# Reading a two-helix binder against a ClpP protease subunit, one edit at a time

The target is the proteolytic subunit of the ATP-dependent Clp protease from Acetobacteraceae, possibly one domain of it. ClpP subunits assemble into a barrel that degrades proteins fed to it by a partner ATPase.

Target sequence: MYRYHSPAARFSNRALLTYAQTGLPQKLDMRPRAAADEAAIIYLYDEIGLWGTTAKDFTQILASIGPGPIDMHINSPGGDVFDGLAIFAALQAHDGPVNVVVDGLAASAASFIALAGSTISMAPNAFLMIHNAWGVVVGNKGDMTDTADVLGKIDGQLVSLYADKTGQKPEAITQMMNAETWFTAQEAKDAGFIDTILDASQNKAQPALKNGVFEHQPAQPSNTLSVPDIAARRRMVRLAEAES

Starting binder, 73 residues: MKKLTKEERKIIEIMEKITREILKELIKLKNEKFDPDEPLKTLEQHKKYYKISKSIHIVADLLMILQEILKNS

Predicted complex (target, then binder):
Amino acid sequence: MYRYHSPAARFSNRALLTYAQTGLPQKLDMRPRAAADEAAIIYLYDEIGLWGTTAKDFTQILASIGPGPIDMHINSPGGDVFDGLAIFAALQAHDGPVNVVVDGLAASAASFIALAGSTISMAPNAFLMIHNAWGVVVGNKGDMTDTADVLGKIDGQLVSLYADKTGQKPEAITQMMNAETWFTAQEAKDAGFIDTILDASQNKAQPALKNGVFEHQPAQPSNTLSVPDIAARRRMVRLAEAES
Amino acid sequence: MKKLTKEERKIIEIMEKITREILKELIKLKNEKFDPDEPLKTLEQHKKYYKISKSIHIVADLLMILQEILKNS
């Protein structure tokens, strides 16, 4: 009888990068700033991880863009949770506003990456999906228990992240994640995951339709500050909304 | 960590090779059925896209397990 590898190794970005060396090309689409005060544009239009956008590739692009506003467009089924968490952390650490637009789908890891945004908008026909972390494990009782413990810690982090963004109780978020909940744009807004639903004309808009303010971005003070307080950021957005 | 016999190692190597080819074919199928640059419009389309993407992720996880067994044996 032999034993397969530890469950913890399955969640390592390093193991996923071994597959990337097989020559499956993925390219993160990015548009540099035209001027210092204009947003760089990132299209997160692929799977998160080995066969799509890796955390390494994303972080390198983010560093090359430098400080200042970013417009990040999301159309992704998600993927590797650890690449997703690294991307989330990199966006939170970015020096400048990150304006997220869900063009089609933000599922799984892509849904919590979207929540790193300073502002979060959805196209009217877009969807958001949240669910529990999952994985594949082969092994004995100890390996199954170890994997369950890791998944439980990841789920706890995701519950906290979604609860902080939405203001909902952790128990309600847990039930949504257990159920694999799919939100329309309106349902996501009502539940507190997003700020705005874009007009259909904004999905067709030319750059000339923007008068120095992006159509899908609420007018608010730009901040260059570091990450880490999601609750304080949410409070700032709520105050801005009450004043408008 | 228990070492593989010569025969056990050969079996795992065959499994890794086949799993790698399955993964490549699933990625091709996804790219043929879905344009990654074009947002889908309906919930049904999004669920189908998510389902094939999840299947790819499952096969990729199996591949990593097999590769780690070979690396550590």

Every structure and outcome here is a computer model's prediction; no experiment has checked any of them.

The binder is modelled as two helices joined by a short loop, and helix 2 does most of the touching. Near its start, the binder's Leu43, His46, Lys47, Tyr49 and Tyr50 lie over the target's Pro77, Leu105, Phe127, Met129 and Trp182. Further along, Ile56 and Ala60 meet the target's Trp51, His57 and Ile58 meet Trp134, and Asp61 and Ile65 meet Val136. Helix 1 adds Leu23, against the target's Tyr19, and Lys30, which forms salt bridges with Asp46 and Glu47. This design is the first template; each step edits the template of the moment.

## 1. p.His57Glu

The binder's His57, midway along helix 2, packs against the target's Gly79 and Trp134. If p.His57Glu were made, would binding to the target suffer?

Yes, binding is predicted to suffer, and the template stays as it is. The model cannot place Glu57 reliably, so its new contacts are unknown. A likely reason is charge: glutamate brings a negative group to a surface that already holds the acidic Asp46 and Glu47.

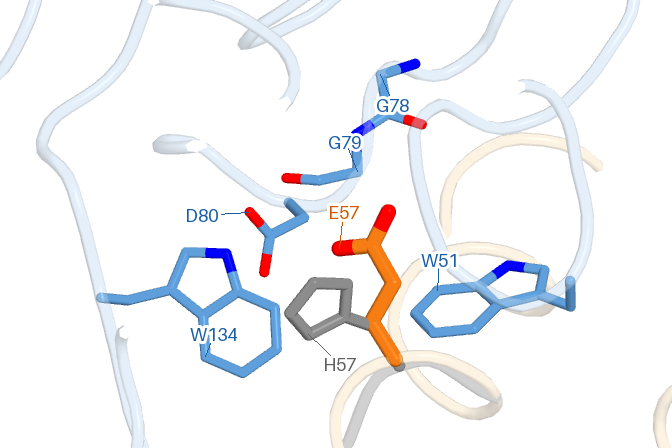
p.His57Glu laid onto the earlier design's pose, with the old side chain in gray, the new one in orange and the target's Trp51, Gly78, Gly79, Asp80 and Trp134 in blue. Here and below, any dashes link polar atoms that lie close in one sampled model; the text goes by what most predictions agree on, which may be fewer bonds.

## 2. p.Ile27Val/p.Tyr49Trp

On helix 1, Ile27 only grazes the target's Tyr19 and Trp51. On helix 2, Tyr49 rests on Pro77. Good or bad for binding: p.Ile27Val/p.Tyr49Trp?

Good, according to the model, and both edits enter the template. Trp49 now covers the target's Asn75, Ser76, Pro77 and Leu105, while Val27 has no lasting contact. The pose shifts, and the backbone of the binder's Pro36 gains a hydrogen bond to Asn75. Tryptophan's larger aromatic surface probably helps, though the two edits are not separated.

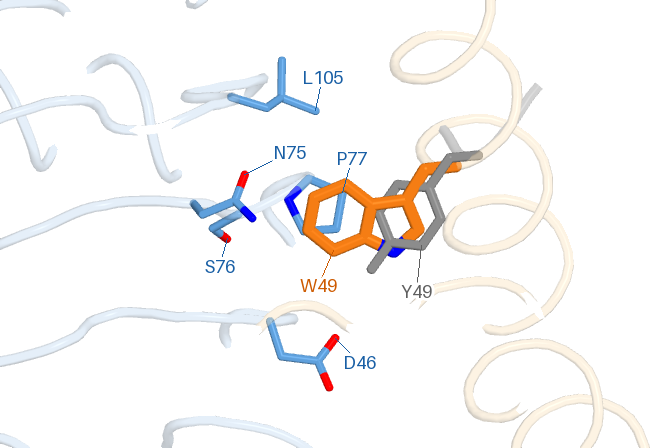
p.Tyr49Trp beside the target's Asp46, Asn75, Ser76, Pro77 and Leu105.

## 3. p.Lys24Arg/p.Lys47Ile

Lys24 on helix 1 lies against the target's Thr22, and Lys47 on helix 2 lies against Trp182. Thinking about p.Lys24Arg/p.Lys47Ile for the binder: is it worth it?

Probably not; binding is predicted to fall, and the template is unchanged. Arg24 still meets Thr22 and Ile47 still meets Trp182, so the contacts do not explain the loss. Nor can it be assigned to either edit.

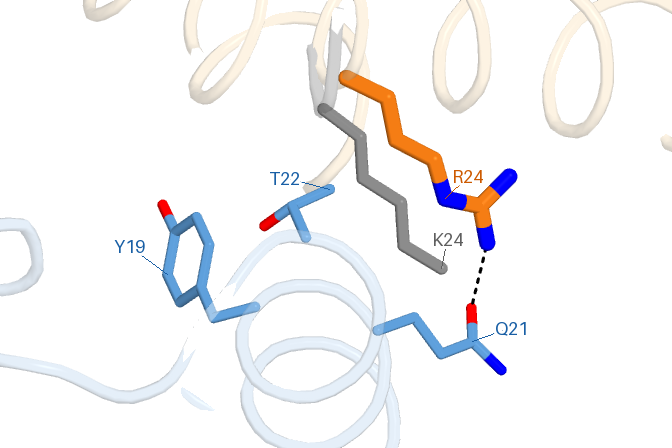
p.Lys24Arg beside the target's Tyr19, Gln21 and Thr22.

## 4. p.Trp49Tyr/p.His57Met/p.Met64His

In the template, Trp49 covers Asn75, Ser76, Pro77 and Leu105, His57 touches Gly79 and Trp134, and Met64, late in helix 2, sits against the target's Phe11 and Leu16. If p.Trp49Tyr/p.His57Met/p.Met64His were made, would binding suffer?

Yes, a drop is predicted, and the template stays. Tyr49 keeps only Pro77, Met57 keeps both its neighbors, and His64 moves to Ala9. In the shifted pose the binder also loses Pro36's backbone hydrogen bond to Asn75, Pro39's contact with Asp103 and Ile56's with Trp51, while Tyr50 gains Ala107. The smaller ring at 49 may contribute, but three edits share the result.

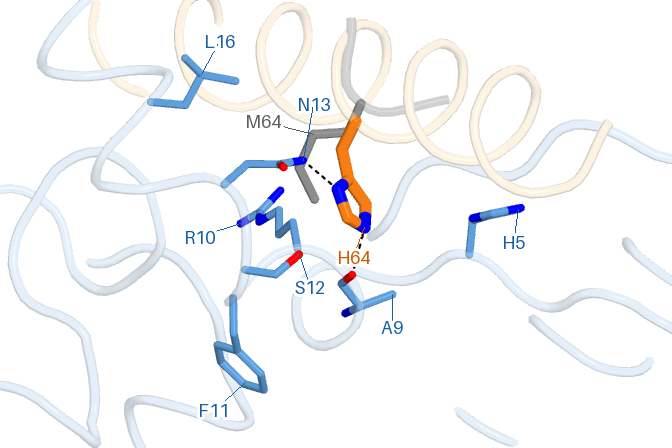
p.Met64His beside the target's His5, Ala9, Arg10, Phe11, Ser12, Asn13 and Leu16.

## 5. p.Tyr50Phe

Tyr50 packs among the target's Pro77, Met129 and Trp182 and hydrogen-bonds to His131. The edit removes one hydroxyl group, and that bond with it. Good or bad for binding: p.Tyr50Phe?

Good: binding is predicted to improve, and Phe50 joins the template. It keeps Pro77, Met129 and Trp182 and now packs on His131 as well. The likely reason is polarity: a plain ring suits these largely nonpolar neighbors, and the hydroxyl's hydrogen bond seems not to repay the cost of burying it.

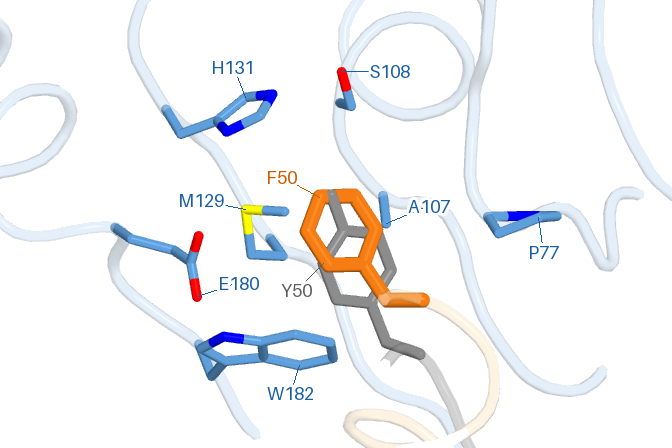
p.Tyr50Phe beside the target's Pro77, Ala107, Ser108, Met129, His131, Glu180 and Trp182.

## 6. p.Lys30Arg/p.Ile56Val/p.Ile65Arg

Lys30 forms salt bridges with the target's Asp46 and Glu47, Ile56 packs on Trp51, and Ile65 packs on Val138. Thinking about p.Lys30Arg/p.Ile56Val/p.Ile65Arg: worth making?

Probably not; a large fall in binding is predicted, and the template stands. None of the three new side chains can be placed with confidence. Arg65 is a reasonable suspect, since it sets a positive charge where a greasy side chain met valine, but this step cannot isolate it.

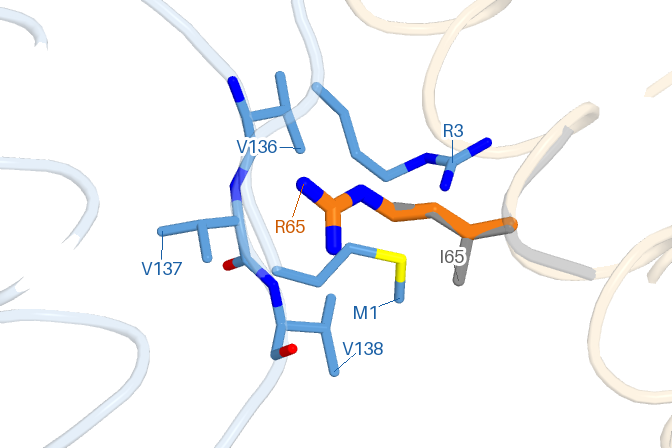
p.Ile65Arg laid onto the earlier design's pose, beside the target's Met1, Arg3, Val136, Val137 and Val138.

## 7. p.Leu43Phe/p.Phe50Tyr/p.Glu68Gln

Leu43 packs on the target's Phe127 and Trp182. Phe50 packs on Pro77, Met129, His131 and Trp182. Glu68, near the end of helix 2, has no steady contact. If p.Leu43Phe/p.Phe50Tyr/p.Glu68Gln were made, would binding suffer?

Yes, and by a large margin in the model; the template is kept. Phe43 holds the same neighbors, Gln68 still touches nothing steadily, and Tyr50 regains its hydrogen bond to His131 along with a contact to Ala107. Elsewhere, Leu23 loses Trp51, and Lys30 and Pro36 both lose Asp46. Restoring the hydroxyl at 50 reverses the gain of step 5, which probably accounts for part of the drop.

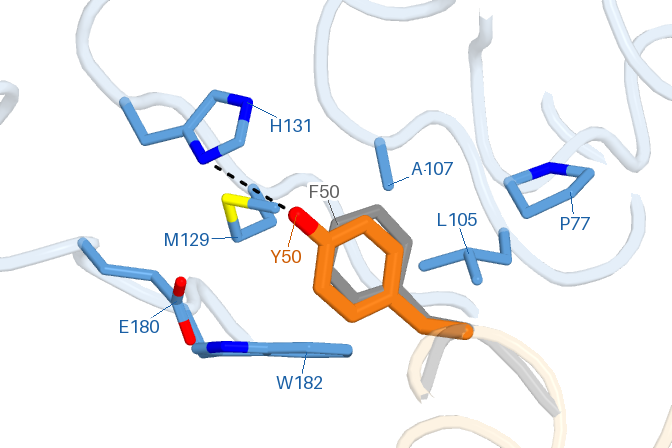
p.Phe50Tyr, with the old binder laid onto the new pose, beside the target's Pro77, Leu105, Ala107, Met129, His131, Glu180 and Trp182.

## 8. p.Ile58Gln/p.Asp61Thr

These neighbors on helix 2 face different residues: Ile58 packs on the target's Trp134 and Asp61 on Val136. Good or bad for binding: p.Ile58Gln/p.Asp61Thr?

Bad, with a large predicted loss, so neither edit is carried forward. Yet Gln58 still reaches Trp134 and Thr61 still reaches Val136. The shifted pose even gains contacts, Phe50 with Ala107, His57 with Asp80 and Met64 with Leu50, against one lost between Leu23 and Trp51. Counting neighbors does not explain this result, and the pair leaves open which edit matters.

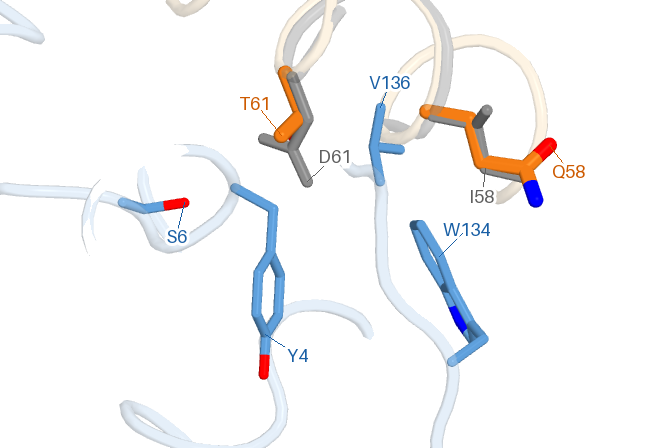
p.Ile58Gln/p.Asp61Thr, with the old binder laid onto the new pose, beside the target's Tyr4, Ser6, Trp134 and Val136.

## 9. p.Pro36Thr/p.Lys47Ser/p.Phe50Tyr

Pro36, in the loop, packs on the target's Asp46, and its backbone hydrogen-bonds to Asn75. Lys47 packs on Trp182, and Phe50 fills its place by Pro77, Met129, His131 and Trp182. Thinking about p.Pro36Thr/p.Lys47Ser/p.Phe50Tyr: worth it?

Probably not; binding is predicted to fall far, and the template remains. Thr36 only brushes Tyr2 and Arg3, Ser47 keeps Trp182, and Tyr50 recovers its hydrogen bond to His131. Ser53 and His57 lose their hydrogen bonds to Glu47, and Asp61 loses Val136, while Met64 gains Leu50. The loosened loop and the returned hydroxyl may both cost something, but their shares are unknown.

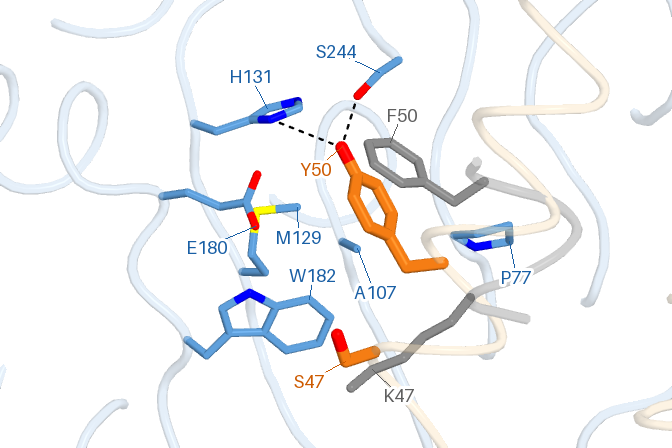
p.Lys47Ser/p.Phe50Tyr beside the target's Pro77, Ala107, Met129, His131, Glu180, Trp182 and Ser244.

## 10. p.Val27Thr/p.Trp49Ile/p.Met64Ser

In the current template Val27 touches the target's Trp51, Met64 touches Pro7, and Trp49 spans Asp46, Asn75, Ser76, Pro77 and Leu105. If p.Val27Thr/p.Trp49Ile/p.Met64Ser were made, would binding suffer?

Yes, the model expects weaker binding, and the template holds. Thr27 keeps Trp51, but Ile49 and Ser64 have no steady contact at all. Pro36 also loses Asp46, and Ile65 loses Val138. The smaller side chains at 49 and 64 probably leave surface uncovered, though the effects are not separated.

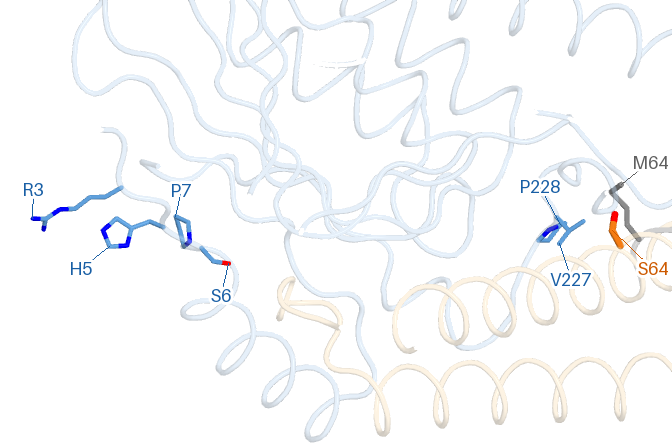
p.Met64Ser beside the target's Arg3, His5, Ser6, Pro7, Val227 and Pro228.

## 11. p.Asn31Ala/p.Trp49Val/p.Glu68Gln

Asn31 and Glu68 have no steady target contact, whereas Trp49 has its five neighbors, from Asp46 to Leu105. Good or bad for binding: p.Asn31Ala/p.Trp49Val/p.Glu68Gln?

Bad, and severely so by prediction; the template does not change. Val49 touches nothing steadily, and positions 31 and 68 stay free of contact. Lys30 loses its salt bridge with Asp46, and Pro36 loses both Asp46 and its backbone hydrogen bond to Asn75; Phe50 gains Ala107. Losing the broad aromatic surface at 49 is the likeliest cause, but not a proven one.

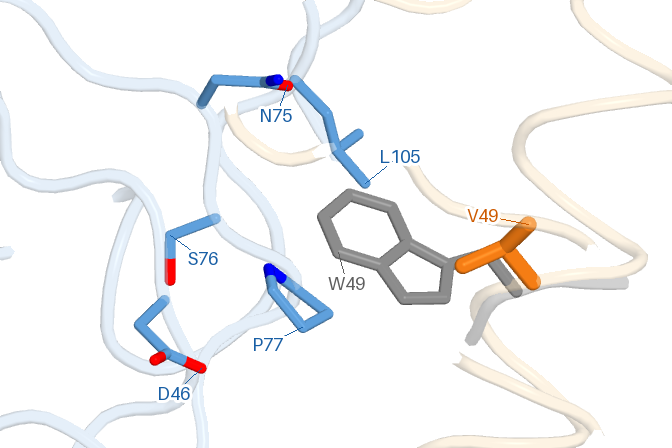
p.Trp49Val beside the target's Asp46, Asn75, Ser76, Pro77 and Leu105.

## 12. p.Ile58Gln

Here one half of step 8 stands alone. Ile58 packs on the target's Trp134. Thinking about p.Ile58Gln for the binder: worth it?

Probably not; a large loss is predicted from this edit alone, and Ile58 stays in the template. Gln58 still touches Trp134, Ser53 loses its hydrogen bond to Glu47, and Phe50 gains Ala107. The likely reason is polarity: an amide makes a poorer partner for a tryptophan face than a greasy side chain, even when the two still touch.

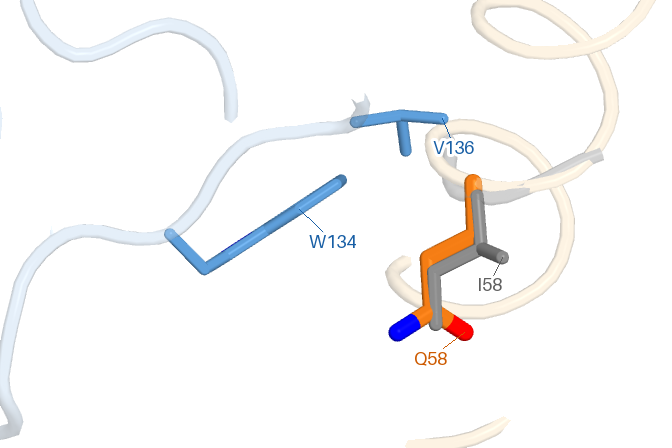
p.Ile58Gln, with the old binder laid onto the new pose, beside the target's Trp134 and Val136.

## 13. p.Asp61Thr

Now the other half. Asp61 packs on the target's Val136, with no charged partner on the target in view. If p.Asp61Thr were made, would binding suffer?

Yes, again with a large predicted loss, so Asp61 stays. Thr61 keeps Val136, but the pose shifts: Leu23 loses Trp51, and Pro36 loses Asp46 and its backbone hydrogen bond to Asn75. Both halves of step 8 are thus predicted to be harmful alone. Why the aspartate matters is not clear from its own contacts.

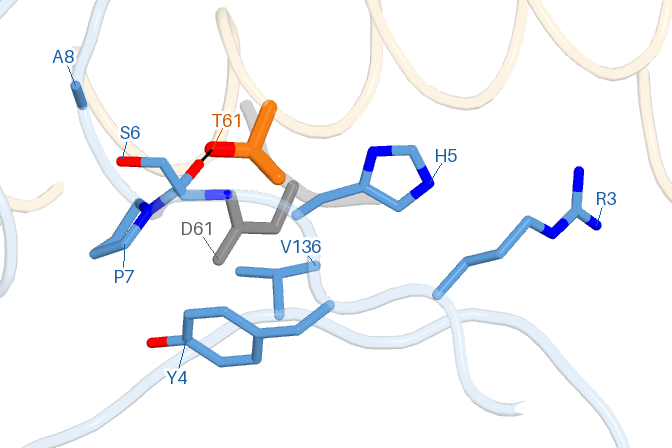
p.Asp61Thr beside the target's Arg3, Tyr4, His5, Ser6, Pro7, Ala8 and Val136.

## 14. p.Pro39Thr

Pro39, in the loop, packs on the target's Asp103. Good or bad for binding: p.Pro39Thr?

Neither; the prediction is about level, and the template keeps its proline. Thr39 does gain neighbors, touching Tyr45, Asn75, Asp103 and Gln206 and hydrogen-bonding to Gln206, and the backbone of Glu38 forms a hydrogen bond to Asn75. Perhaps these polar gains are offset by the cost of stripping water from the groups involved.

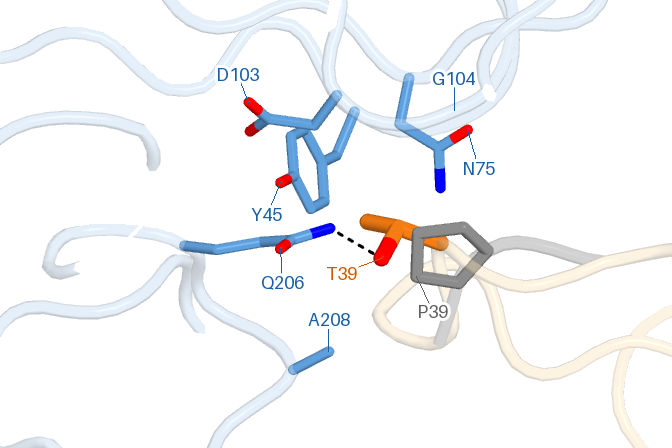
p.Pro39Thr, with the old binder laid onto the new pose, beside the target's Tyr45, Asn75, Asp103, Gly104, Gln206 and Ala208.

## 15. p.Lys48Met/p.Phe50Tyr/p.His57Gln

Lys48 has no steady contact. Phe50 packs on Pro77, Met129, His131 and Trp182. His57 now hydrogen-bonds to the target's Glu47 as well as packing on Gly79 and Trp134. Thinking about p.Lys48Met/p.Phe50Tyr/p.His57Gln: worth it?

Probably not; binding is predicted to drop sharply, and the template stays. Tyr50 keeps its packing and adds the hydrogen bond to His131, Gln57 keeps Gly79 and Trp134 but not the bond to Glu47, and Met48 touches nothing steadily. The hydroxyl at 50 again accompanies a loss, though it shares the blame here.

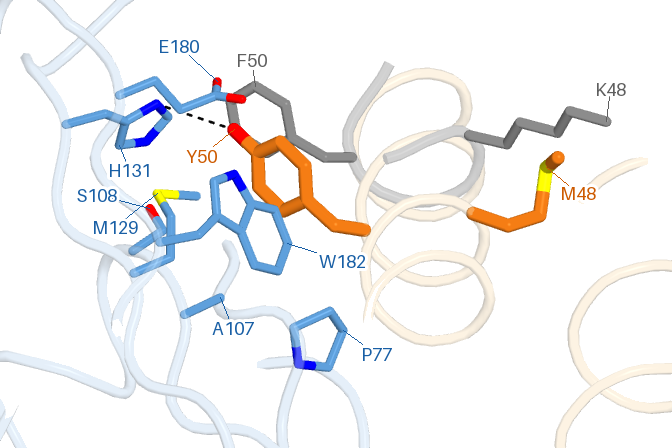
p.Lys48Met/p.Phe50Tyr beside the target's Pro77, Ala107, Ser108, Met129, His131, Glu180 and Trp182.

## 16. p.Lys24Ala/p.His57Gln

In this template Lys24 has no steady contact, while His57 has its hydrogen bond to Glu47 and its packing on Gly79 and Trp134. If p.Lys24Ala/p.His57Gln were made, would binding suffer?

Yes, a plain loss is predicted, and the template is unchanged. Gln57 keeps only Trp134, and Ala24 gains nothing. In the loop, Pro36 loses Asp46 and Pro39 loses Asp103. Glutamine lacks histidine's aromatic ring, which may weaken the match to Trp134, but the edit at 24 is not ruled out.

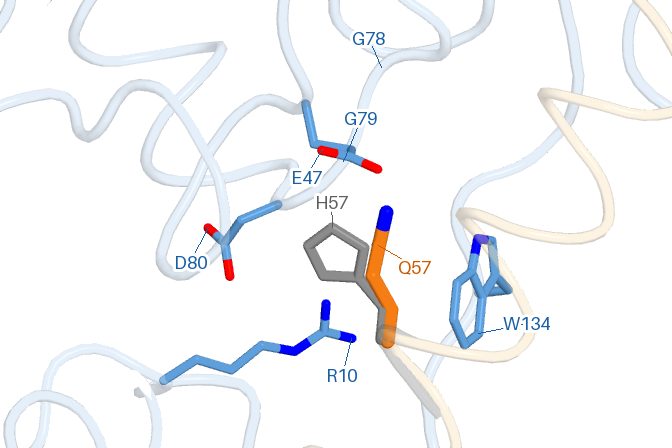
p.His57Gln, with the old binder laid onto the new pose, beside the target's Arg10, Glu47, Gly78, Gly79, Asp80 and Trp134.

## 17. p.His46Tyr/p.Trp49Tyr

His46 packs on the target's Gly104, Leu105 and Phe127, next to the ground covered by Trp49. Good or bad for binding: p.His46Tyr/p.Trp49Tyr?

Bad, by prediction, and both original residues stay in the template. Tyr46 keeps all three neighbors, but Tyr49 keeps only Pro77 and Leu105. Pro36 loses Asp46 and its backbone hydrogen bond to Asn75, Ile65 loses Val138, and Phe50 gains Ala107. The reduced reach at 49 is the more visible change, so it may be the costlier one.

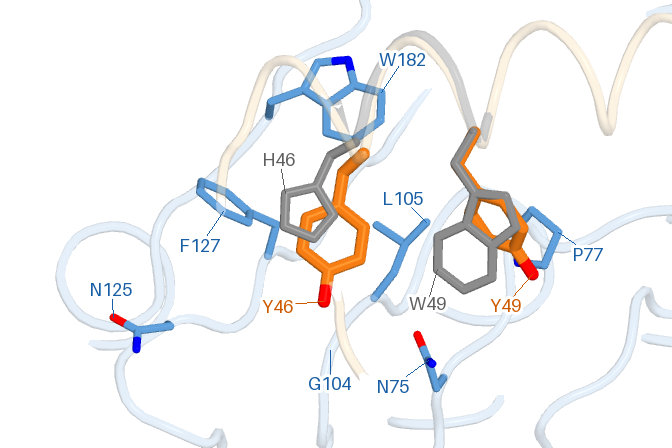
p.His46Tyr/p.Trp49Tyr, with the old binder laid onto the new pose, beside the target's Asn75, Pro77, Gly104, Leu105, Asn125, Phe127 and Trp182.

## 18. p.Lys30Arg/p.His46Asn/p.Ala60Val

Lys30 forms salt bridges with the target's Asp46 and Glu47, His46 packs on Gly104, Leu105 and Phe127, and Ala60 touches Trp51. Thinking about p.Lys30Arg/p.His46Asn/p.Ala60Val: worth it?

Probably, yes. A gain in binding is predicted, and all three edits enter the template. Arg30 packs on Glu47 and keeps a salt bridge with it, Asn46 keeps Leu105 and Phe127, and Val60 still meets Trp51. Lys24 gains Tyr19 and Met64 gains Leu50, while Leu23 loses Trp51, Pro36 loses Asp46 and His57 loses its hydrogen bond to Glu47. Valine's extra greasy surface against Trp51 may help, but the three edits are not separated.

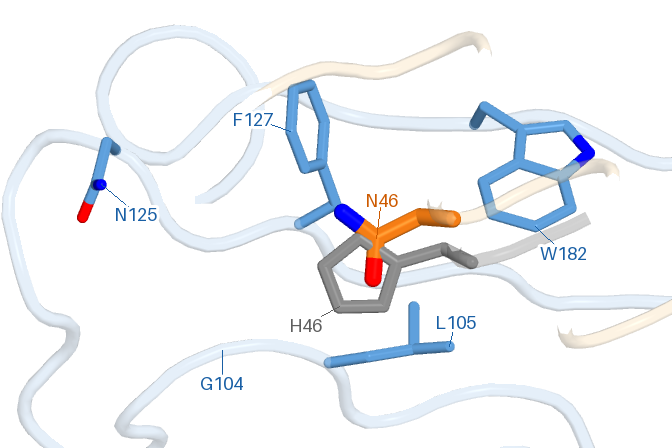
p.His46Asn beside the target's Gly104, Leu105, Asn125, Phe127 and Trp182.

## The best design, and what this target wants

The template after step 18 is the best design overall, with binding predicted to be far better than the start's. It carries p.Ile27Val/p.Lys30Arg/p.His46Asn/p.Tyr49Trp/p.Tyr50Phe/p.Ala60Val.

Final binder: MKKLTKEERKIIEIMEKITREILKELVKLRNEKFDPDEPLKTLEQNKKWFKISKSIHIVVDLLMILQEILKNS

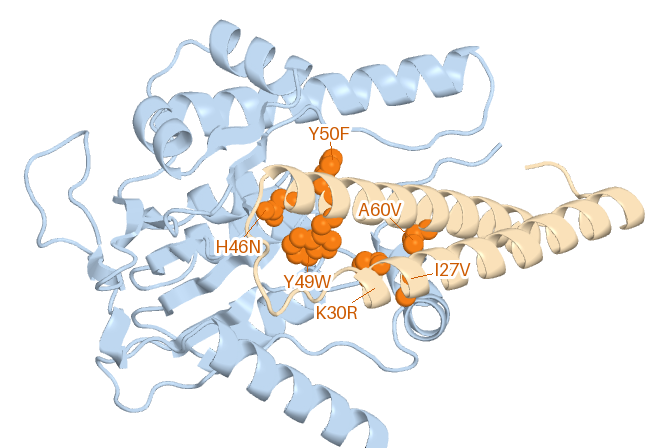
The whole final complex, with the target in pale blue, the binder in pale orange and the side chains that differ from the start as orange spheres.

The predictions favor a binder whose second helix presents a mostly nonpolar face. Position 50 gives one of the clearest lessons: phenylalanine beats tyrosine when tested alone, and every step that restores the tyrosine loses. At 49, the predictions favor tryptophan over Pro77 and its surroundings; tyrosine, isoleucine and valine all accompany losses, always alongside other edits.

Position 58 wants a greasy side chain against Trp134, since glutamine is costly there by itself. Aspartate at 61 is also worth keeping, although its contacts do not say why. At 57, histidine outlasts glutamate, tested alone, and methionine and glutamine, tested in company. At 65, keeping isoleucine near the target's valines is prudent, as arginine appears only in a badly failing trio.

Near the acidic Asp46 and Glu47, position 30 suits a positive charge. Arginine there appears in both a losing and a winning set, so its advantage over lysine is unproven. The same caution covers asparagine at 46 and valine at 60, which arrive together. In the loop, Pro36 is best left alone, while position 39 tolerates proline or threonine equally.

What to avoid, then, is a polar group pushed into the greasy patches, a small side chain where tryptophan spreads at 49, and trust in contacts alone: several edits keep their neighbors and are still predicted to bind less well.